Biochemist: The target is an IclR family transcriptional regulator from Bacillota.

Target sequence: MTNHHAEISLSVEKSIIILKQLCKEPFEYRLSDLVRMTNINRTTLYRILNTFEEQGLVIKTQQNKVYKLGPMAYQMGSVYLSSFEFTDKIYPVLKKIAALSRESVGLAVREGDRIISLYEIEIDQPLKMNYRAGILYPMNRGCYGKCLMAYHDQKHVQEMLQEQKFEKLAKNTLTKPEDIIKEYERIRHNGYVISDEETYPYAVGVGIPIPNSNGDVKTCVAISFIKKGKHIKKINELLELLLEHKSEIIKYMV

Starting binder sequence: MSKKEILEEIKKFLEEELGADVSEIISFLDKYLSKELLKEILEAIKEAKKKDEDSIKSVIKKVLVLYQKLKRRESGNNDPIGWNI

Here is the predicted structure of the unmutated complex.
């Protein structure tokens, strides 16, 4: 698809809507749930789901009769991730940062207008409630979104801001285009990003832009922690840790 | 233990660790979670306290993630949210 006035296949559009719905919590849906949530009639949904199932893109569980993404979706994601050659070399550096900080460390990239996390390193998961890499991030909040859009084409960014409305998740989530633009200017000036209670209460992120060999910033590395009282000292310590490893990370960028 | 007693134990833990009033978090847990799920959270807290600080951080993160998911369901948004912000 090349422009707004290009012909759009309604059947393909419905297929994409269904796949996107399966990427949302709880990631498993009965047919009746999908009818309600997508506004696609039951007969059409059933035909599309059968096609997806035949190709391994969707599976239907026998026990609860729910639909979820199938193994073909994993293969597609695995191929995409493998296109980032630098990640194998950077992963040990991220593990080192996680070990030294004892906090969550992650890496995200900007691909065109989209921001996606590629690595998330966690120390412990006693509740078996996981968050994982492979999440698309919005442009208005968090270290990844704010940092990577701050280094994108700002004329294009202004257009993107006008086309969206932003969910307020926590106390400091930026939702107004003018506030977001000011934040991007601050990030470019400072060379780092802070996310203080923008996604979760009591959660803070510290991140840095990682330029590639051409000087383009399309990668962000960030540390996230739970604030306890005074967090300015912790932010400075984590920022120092990130900056100490920045040149090593840049060395592996291409 | 009653549901109310479980919630009070969870509240005490979160207040101690975060150094802040967590009444809103507790309110959402009470409103949306069964006694059985709350018992699982409390058991995870107890296990984390026996282990180490990393385990305690992990439990707090999962409670915050759960709280945010419950809050977003009120607005009808089920898009996944990552922890690394």
């Amino acid at each position: 698809m090349t422009n707004h006035h290009a012909e759009i296949s309604l059947s393909v559009e419905k297929s994409i809507i269904i796949l996107k719905q399966l990427c949302k919590e709880p990631f498993e849906y009965r047919l009746s749930d999908l009818v309600r949530m997508t506004n696609i009639n039951r007969t059409t949904l059933y035909r599309i789901l059968n096609t997806f199932e035949e190709q391994g893109l969707v599976i239907k569980t026998q026990q609860n009769k729910v639909y979820k993404l199938g193994p073909m979706a994993y293969q597609m994601g695995s191929v995409y991730l493998s296109s980032f050659e630098f990640t194998d070399k950077i992963y040990p550096v991220l593990k080192k940062i996680a070990a030294l900080s004892r906090e969550s460390v992650g890496l995200a990239v900007r691909e065109g207008d989209r921001i996606i996390s590629l690595y998330e390193i966690e120390i412990d998961q006693p509740l078996k409630m996981n968050y994982r890499a492979g999440i698309l991030y919005p442009m208005n909040r968090g270290c990844y979104g704010k940092c990577l859009m701050a280094y994108h084409d700002q004329k294009h960014v202004q257009e993107m801001l006008q086309e969206q409305k932003f969910e307020k998740l926590a106390k400091n989530t930026l939702t107004k285009p003018e506030d977001i633009i000011k934040e991007y200017e601050r990030i470019r000036h400072n060379g780092y990003v802070i996310s203080d209670e923008e996604t979760y209460p009591y959660a803070v992120g510290v991140g840095i832009p990682i330029p590639n060999s051409n000087g383009d910033v399309k990668t962000c590395v960030a540390i996230s922690f739970i604030k306890k009282g005074k967090h300015i000292k912790k932010i400075n310590e984590l920022l120092e840790l990130l900056l100490e490893h920045k040149s090593e990370i840049i060395k592996y960028m291409v | 233990m009653s549901k109310k007693e479980i919630l009070e134990e969870i509240k005490k833990f979160l207040e101690e660790e975060l150094g802040a009033d967590v009444s809103e978090i507790i309110s959402f847990l009470d409103k949306y979670l069964s006694k059985e799920l709350l018992k699982e959270i409390l058991e995870a807290i107890k296990e984390a306290k026996k282990k180490d600080e990393d385990s305690i951080k992990s439990v707090i993160k999962k409670v915050l993630v759960l709280y945010q998911k419950l809050k977003r369901r009120e607005s009808g948004n089920n898009d996944p949210i990552g922890w690394n912000i």

Structural biologist: All structures and binding effects discussed here are computed, not measured.

Biochemist: The first design makes the binder replacements Glu17Gln and Asn84Ser. Glu17 salt-bridges target Lys228, while Asn84 hydrogen-bonds to target Glu120 and Ser224. What happens?

Structural biologist: Predicted binding is about unchanged, so the start remains the running best. Gln17 hydrogen-bonds to Lys228 and Ser84 to target Glu120 and Tyr144, perhaps an even exchange.

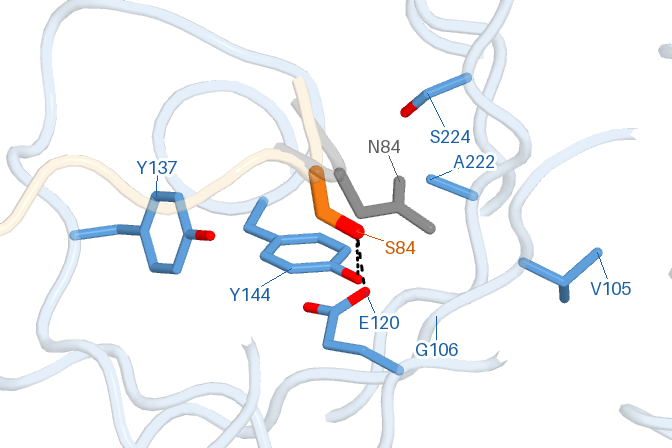
Asn84Ser near target Glu120 and Tyr144, with the old side chain gray, the new orange and target residues blue. The close-ups each come from a single predicted structure, whose polar contacts are dashed; the text follows the consensus of the predictions, so the two can differ.

Biochemist: What about Asn77Leu with Gly82Met? These loop residues hydrogen-bond to target Glu167 and Tyr200, respectively.

Structural biologist: The pair is predicted to diminish binding. Met82 reaches target Ile135 and Tyr137, but both hydrogen bonds disappear. The loop may need glycine's flexibility.

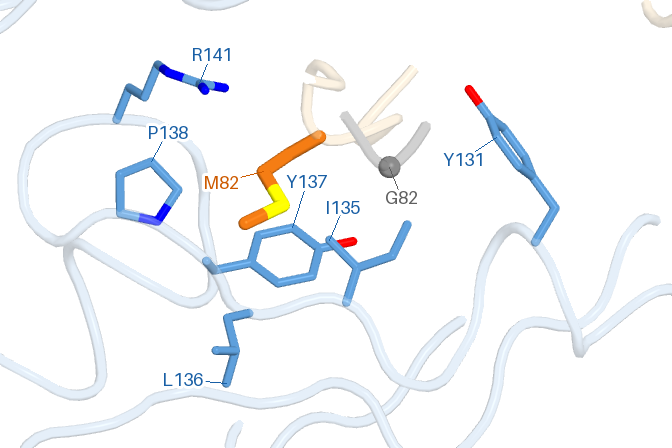
Gly82Met near target Ile135 and Tyr137.

Biochemist: Next come Glu17Gln, Gln68Val and Ile85Pro. Glu17 pairs with target Lys228, Gln68 bonds to the target backbone at Leu169 and Thr199, and terminal Ile85 touches target Thr199, Tyr200 and Ala203.

Structural biologist: This is computed to be favorable, and all three enter the running best. Val68 rests on Tyr200. Pro85 keeps a backbone bond to target Cys143 and meets target Val204 and Ser224. Compact nonpolar residues may fit better, though neither is tested alone.

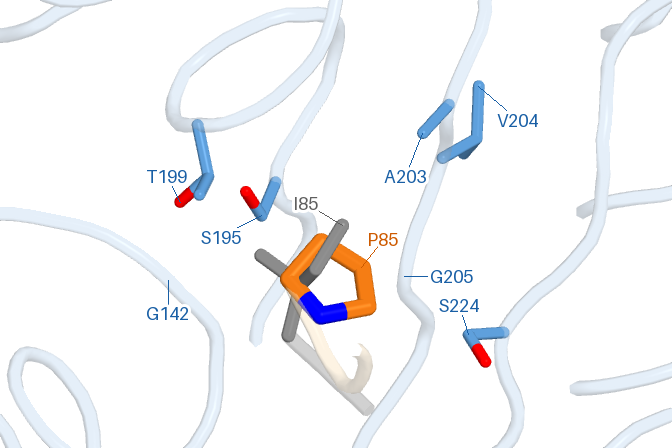
Ile85Pro near target Val204 and Ser224.

Biochemist: And Ile25Phe, Lys57Glu and Arg72His? Ile25 grazes target Tyr202; Lys57 and Arg72, on the fourth helix, salt-bridge target Glu103 and Glu167.

Structural biologist: They are predicted to diminish binding. Phe25 meets target Pro201, and His72 only hydrogen-bonds to Glu167. Glu57 pairs with target Lys228 but sits near Glu103, possibly causing repulsion.

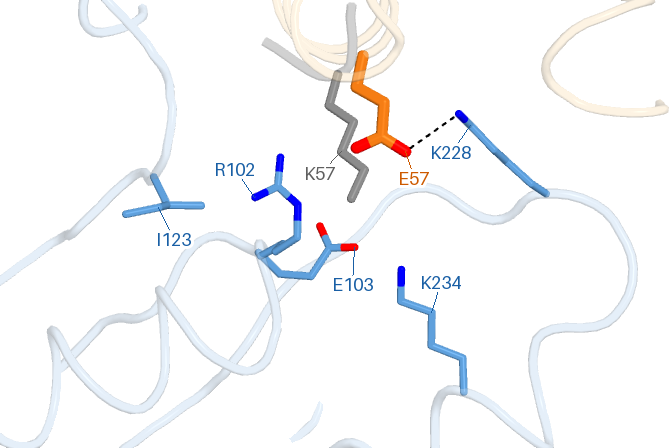
Lys57Glu near target Glu103 and Lys228.

Biochemist: How do Leu64Gln and Asp79Leu fare? Leu64 lightly contacts target Tyr200, Pro201, Tyr202 and Ile226; Asp79 pairs with target Lys24.

Structural biologist: They are computed to be strongly unfavorable. Gln64 bonds to Pro201's backbone but brings polarity into a hydrophobic patch, while Leu79 forfeits the salt bridge. Either could be costly.

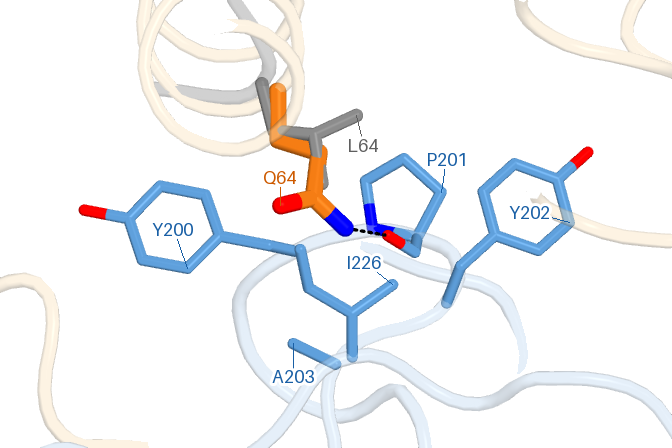
Leu64Gln near target Tyr200 and Pro201.

Biochemist: Consider Lys57Tyr, Pro80Asp and Pro85Asn. Lys57 pairs with target Glu103, Pro80 touches target Ile135, and Pro85 bonds to target Cys143.

Structural biologist: This design is predicted to diminish binding. Asp80 pairs with target Arg132, and Asn85 bonds to target Ser195 and Ser224. That apparently cannot offset losing the Glu103 and Cys143 links.

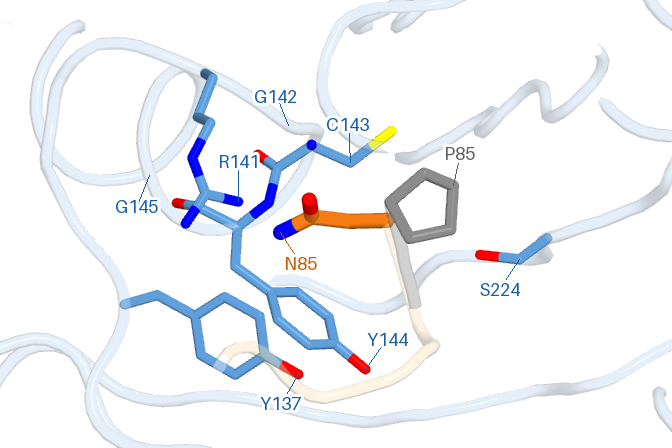
Pro85Asn near target Cys143 and Ser224.

Biochemist: What of Gln17Ile, Val68Phe and Pro85Phe? The current residues contact target Lys228, Tyr200 and Cys143, respectively.

Structural biologist: Together they are predicted to diminish binding sharply. Ile17 loses its hydrogen bond and Phe85 sits loosely. Phe68 reaches target Pro201, while binder Tyr67 and Gly82 lose contacts, suggesting crowding.

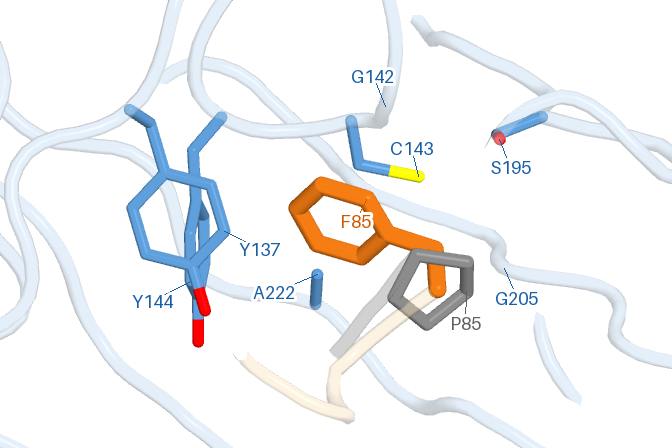
Pro85Phe near target Cys143 and Tyr144.

Biochemist: Then Asp21Asn, Lys69Phe and Asn78Arg? Asp21's backbone bonds to target Tyr202. Lys69 salt-bridges target Glu25, whose backbone bonds to Asn78.

Structural biologist: The combination is computed to be unfavorable. Both backbone bonds survive and Arg78 adds packing, but the salt bridge goes, and binder Ile81 leaves target Thr199. The cause is uncertain.

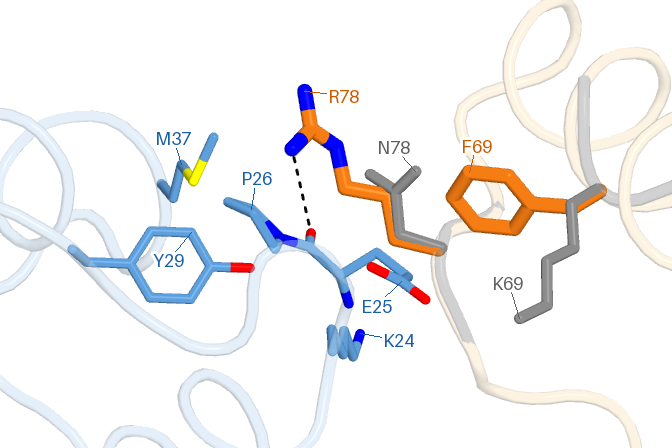
Asn78Arg and Lys69Phe near target Lys24 and Glu25.

Biochemist: Take Glu8Lys with Asn84Gln. Glu8 has no lasting target contact; Asn84 now bonds to target Tyr137 and Tyr144.

Structural biologist: The computed effect is neutral. Lys8 makes no lasting contact either. Gln84 lies against both tyrosines and bonds to target Ser224, seemingly a fair trade.

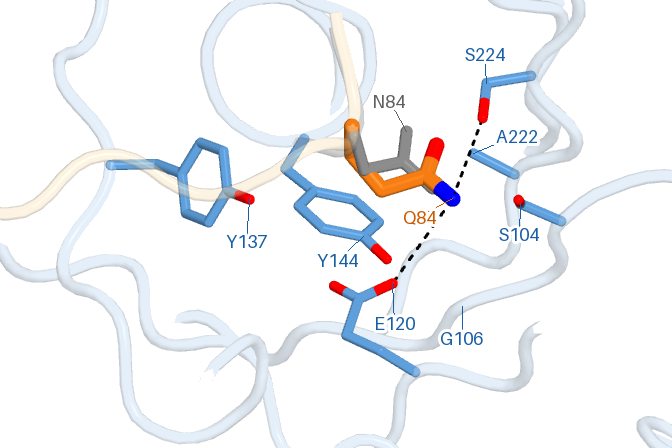
Asn84Gln near target Tyr137, Tyr144 and Ser224.

Biochemist: What about Lys57Gln, Val65Met and Pro85Phe, at positions contacting target Glu103, Tyr200 and Cys143?

Structural biologist: Predicted binding holds steady. Gln57 loses the salt bridge and Met65 stays on Tyr200. Phe85 now keeps the Cys143 bond and nestles against target Val105, Tyr144 and Ala222, so its fit seems to depend on accompanying replacements.

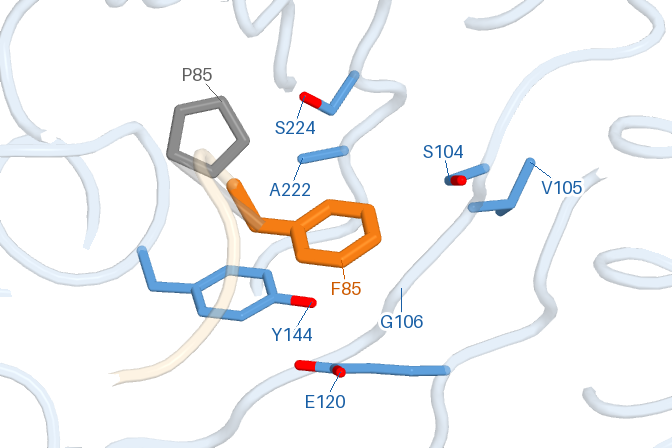
Pro85Phe near target Val105, Tyr144 and Ala222.

Biochemist: And Leu18Ile, Lys71Arg and Ile81Tyr? Leu18 touches target Tyr202, Lys71 bonds to target Leu169's backbone, and Ile81 lies against target Thr199 and Tyr200.

Structural biologist: These are predicted to diminish binding. Ile18 and Arg71 preserve their contacts, but Tyr81 loses Thr199, perhaps through a poorer shape match.

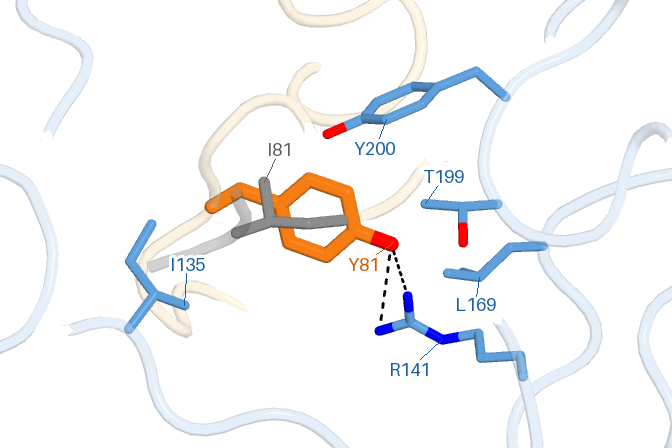
Ile81Tyr near target Thr199 and Tyr200.

Biochemist: Suppose Leu18Ile comes with Val65Trp and Lys69His, at positions contacting target Tyr202, Tyr200 and Glu25.

Structural biologist: Little change in binding is predicted. Ile18 keeps its contact, and Trp65 extends to target Asn130 and Tyr131, possibly compensating for the salt bridge missing with His69.

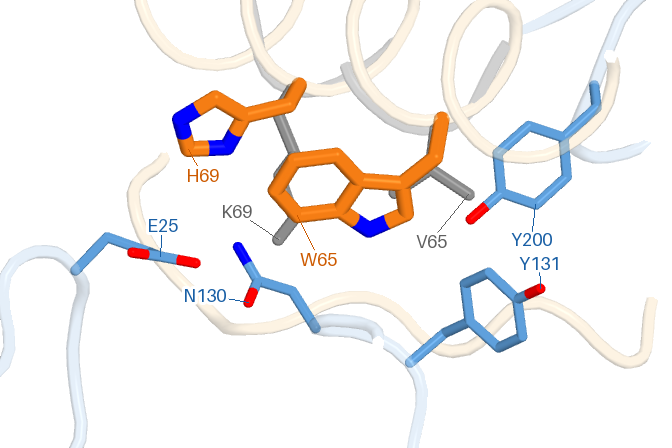
Val65Trp and Lys69His near target Glu25, Tyr131 and Tyr200.

Biochemist: Next are Glu53Asp, Leu64Arg and Pro80Leu. Glu53 pairs with target Lys228, Leu64 brushes the target's Tyr200 patch, and Pro80 touches target Ile135.

Structural biologist: That set is computed to be unfavorable. Leu80 adds target Phe27, but the shorter Asp53 loses Lys228, and Arg64 puts charge against target Tyr200 and Ala203, probably a mismatch.

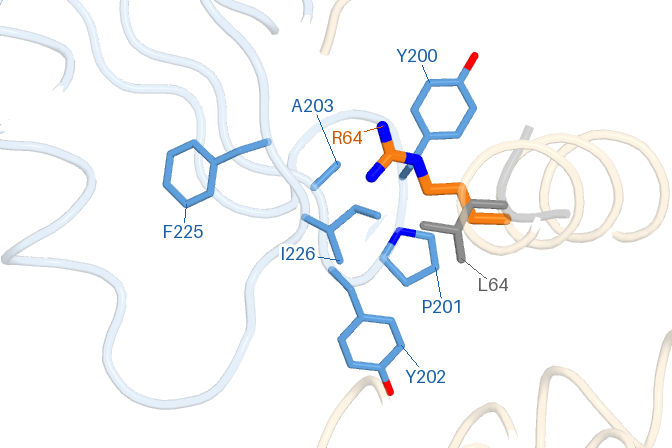
Leu64Arg near target Tyr200 and Ala203.

Biochemist: How about Gln17Trp, Asp54Lys and Leu64Met? Gln17 bonds to target Lys228, Asp54 pairs with target Arg102, and Leu64 borders target Pro201.

Structural biologist: They are predicted to diminish binding. Met64 contacts target Pro201 and Tyr202, while Trp17 and Lys54 retain only packing. Reversing the charge beside Arg102 plausibly contributes.

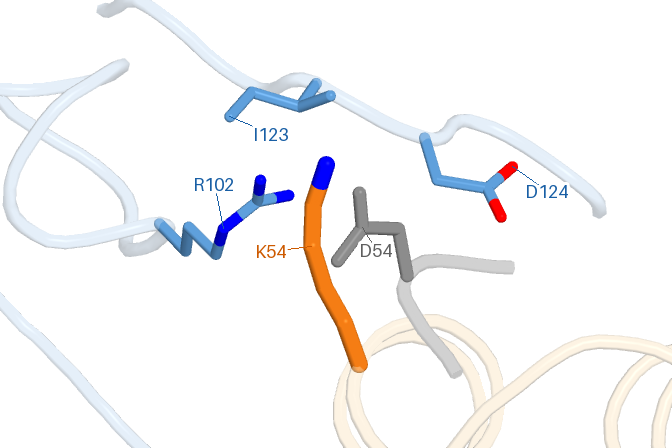
Asp54Lys near target Arg102 and Ile123.

Biochemist: And Lys39Glu, Arg72Leu and Asn84Gln? Lys39 has no stable target partner, Arg72 pairs with target Glu167 near target Arg141, and Asn84 bonds to target Tyr137 and Tyr144.

Structural biologist: The result is computed to be neutral. Glu39 stays unengaged, Gln84 behaves as before, and Leu72 touches target Leu169. Relief from Arg141's repulsion may balance the lost salt bridge.

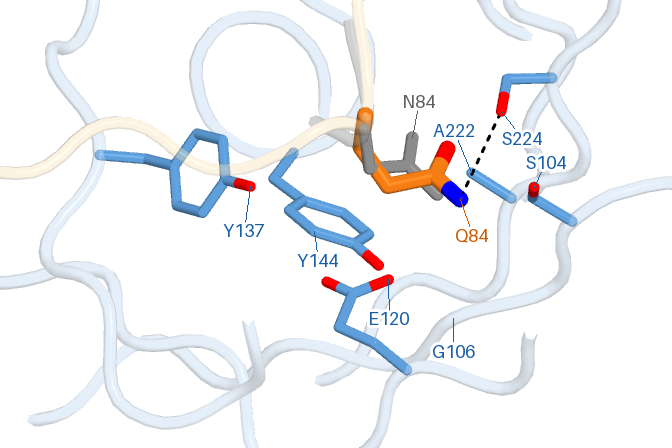
Asn84Gln near target Tyr137 and Tyr144.

Biochemist: What about Ser75Arg with Asn84Met? Ser75, on the fourth helix, lacks a lasting target contact; Asn84 sits against target Tyr144.

Structural biologist: The pair is predicted to boost binding and joins the running best. Arg75 salt-bridges target Glu167 and bonds to target Lys168's backbone. Met84 fits among target Tyr137, Tyr144, Ala222, Ile223 and Ser224. The added charge pair, the nonpolar packing or both could be responsible.

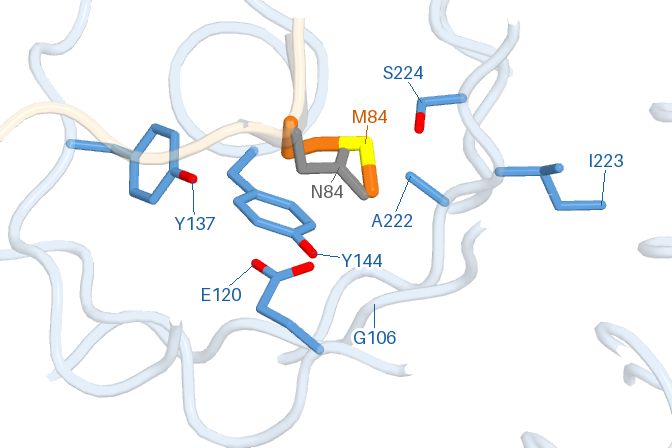
Asn84Met near target Tyr137, Tyr144 and Ile223.

Biochemist: And Arg72Lys with Ile81Val? Arg72 contacts target Glu167 and Leu169; Ile81 touches target Thr199 and Tyr200.

Structural biologist: This is computed to be unfavorable. Lys72 keeps the salt bridge, but Val81, like Tyr81, loses Thr199, suggesting isoleucine's shape matters.

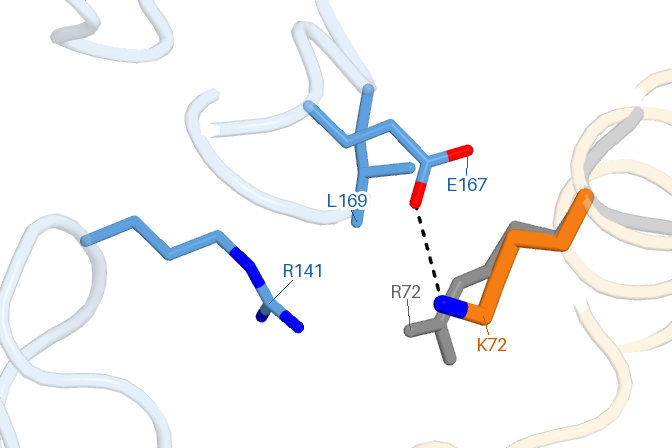
Arg72Lys near target Arg141, Glu167 and Leu169.

Biochemist: Which design is best overall?

Structural biologist: The one carrying Glu17Gln, Gln68Val, Ser75Arg, Asn84Met and Ile85Pro, which is predicted to boost binding over the start, with a confidently modelled interface.

Final binder sequence: MSKKEILEEIKKFLEEQLGADVSEIISFLDKYLSKELLKEILEAIKEAKKKDEDSIKSVIKKVLVLYVKLKRRERGNNDPIGWMP

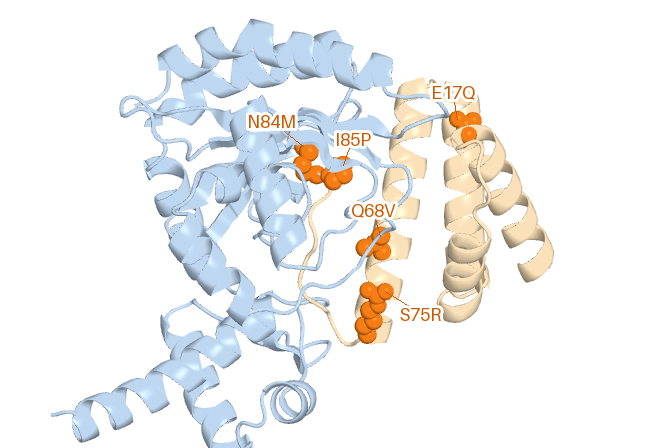
The final complex, with the target pale blue, the binder pale orange and side chains differing from the start as orange spheres.

Biochemist: What does this target want from a binder?

Structural biologist: The binder's fourth helix and terminal loop carry most of the interface. Although replacements always come in groups, the predictions favor nonpolar Leu64, Val68 and Ile81 around target Tyr200, alongside Gly82 and Trp83. They favor Met84 against target Tyr137 and Tyr144, with Pro85 keeping the backbone bond to target Cys143.

Around this core they favor complementary charges: binder Glu53, Asp54 and Asp79 facing target Lys228, Arg102 and Lys24, and binder Lys57 and Arg75 facing target Glu103 and Glu167. Position 65 appears to tolerate larger hydrophobic residues. They argue against polar or charged residues at 64, bulk at 68 or 82, resizing Ile81, and reversing the charge at 54 or 57.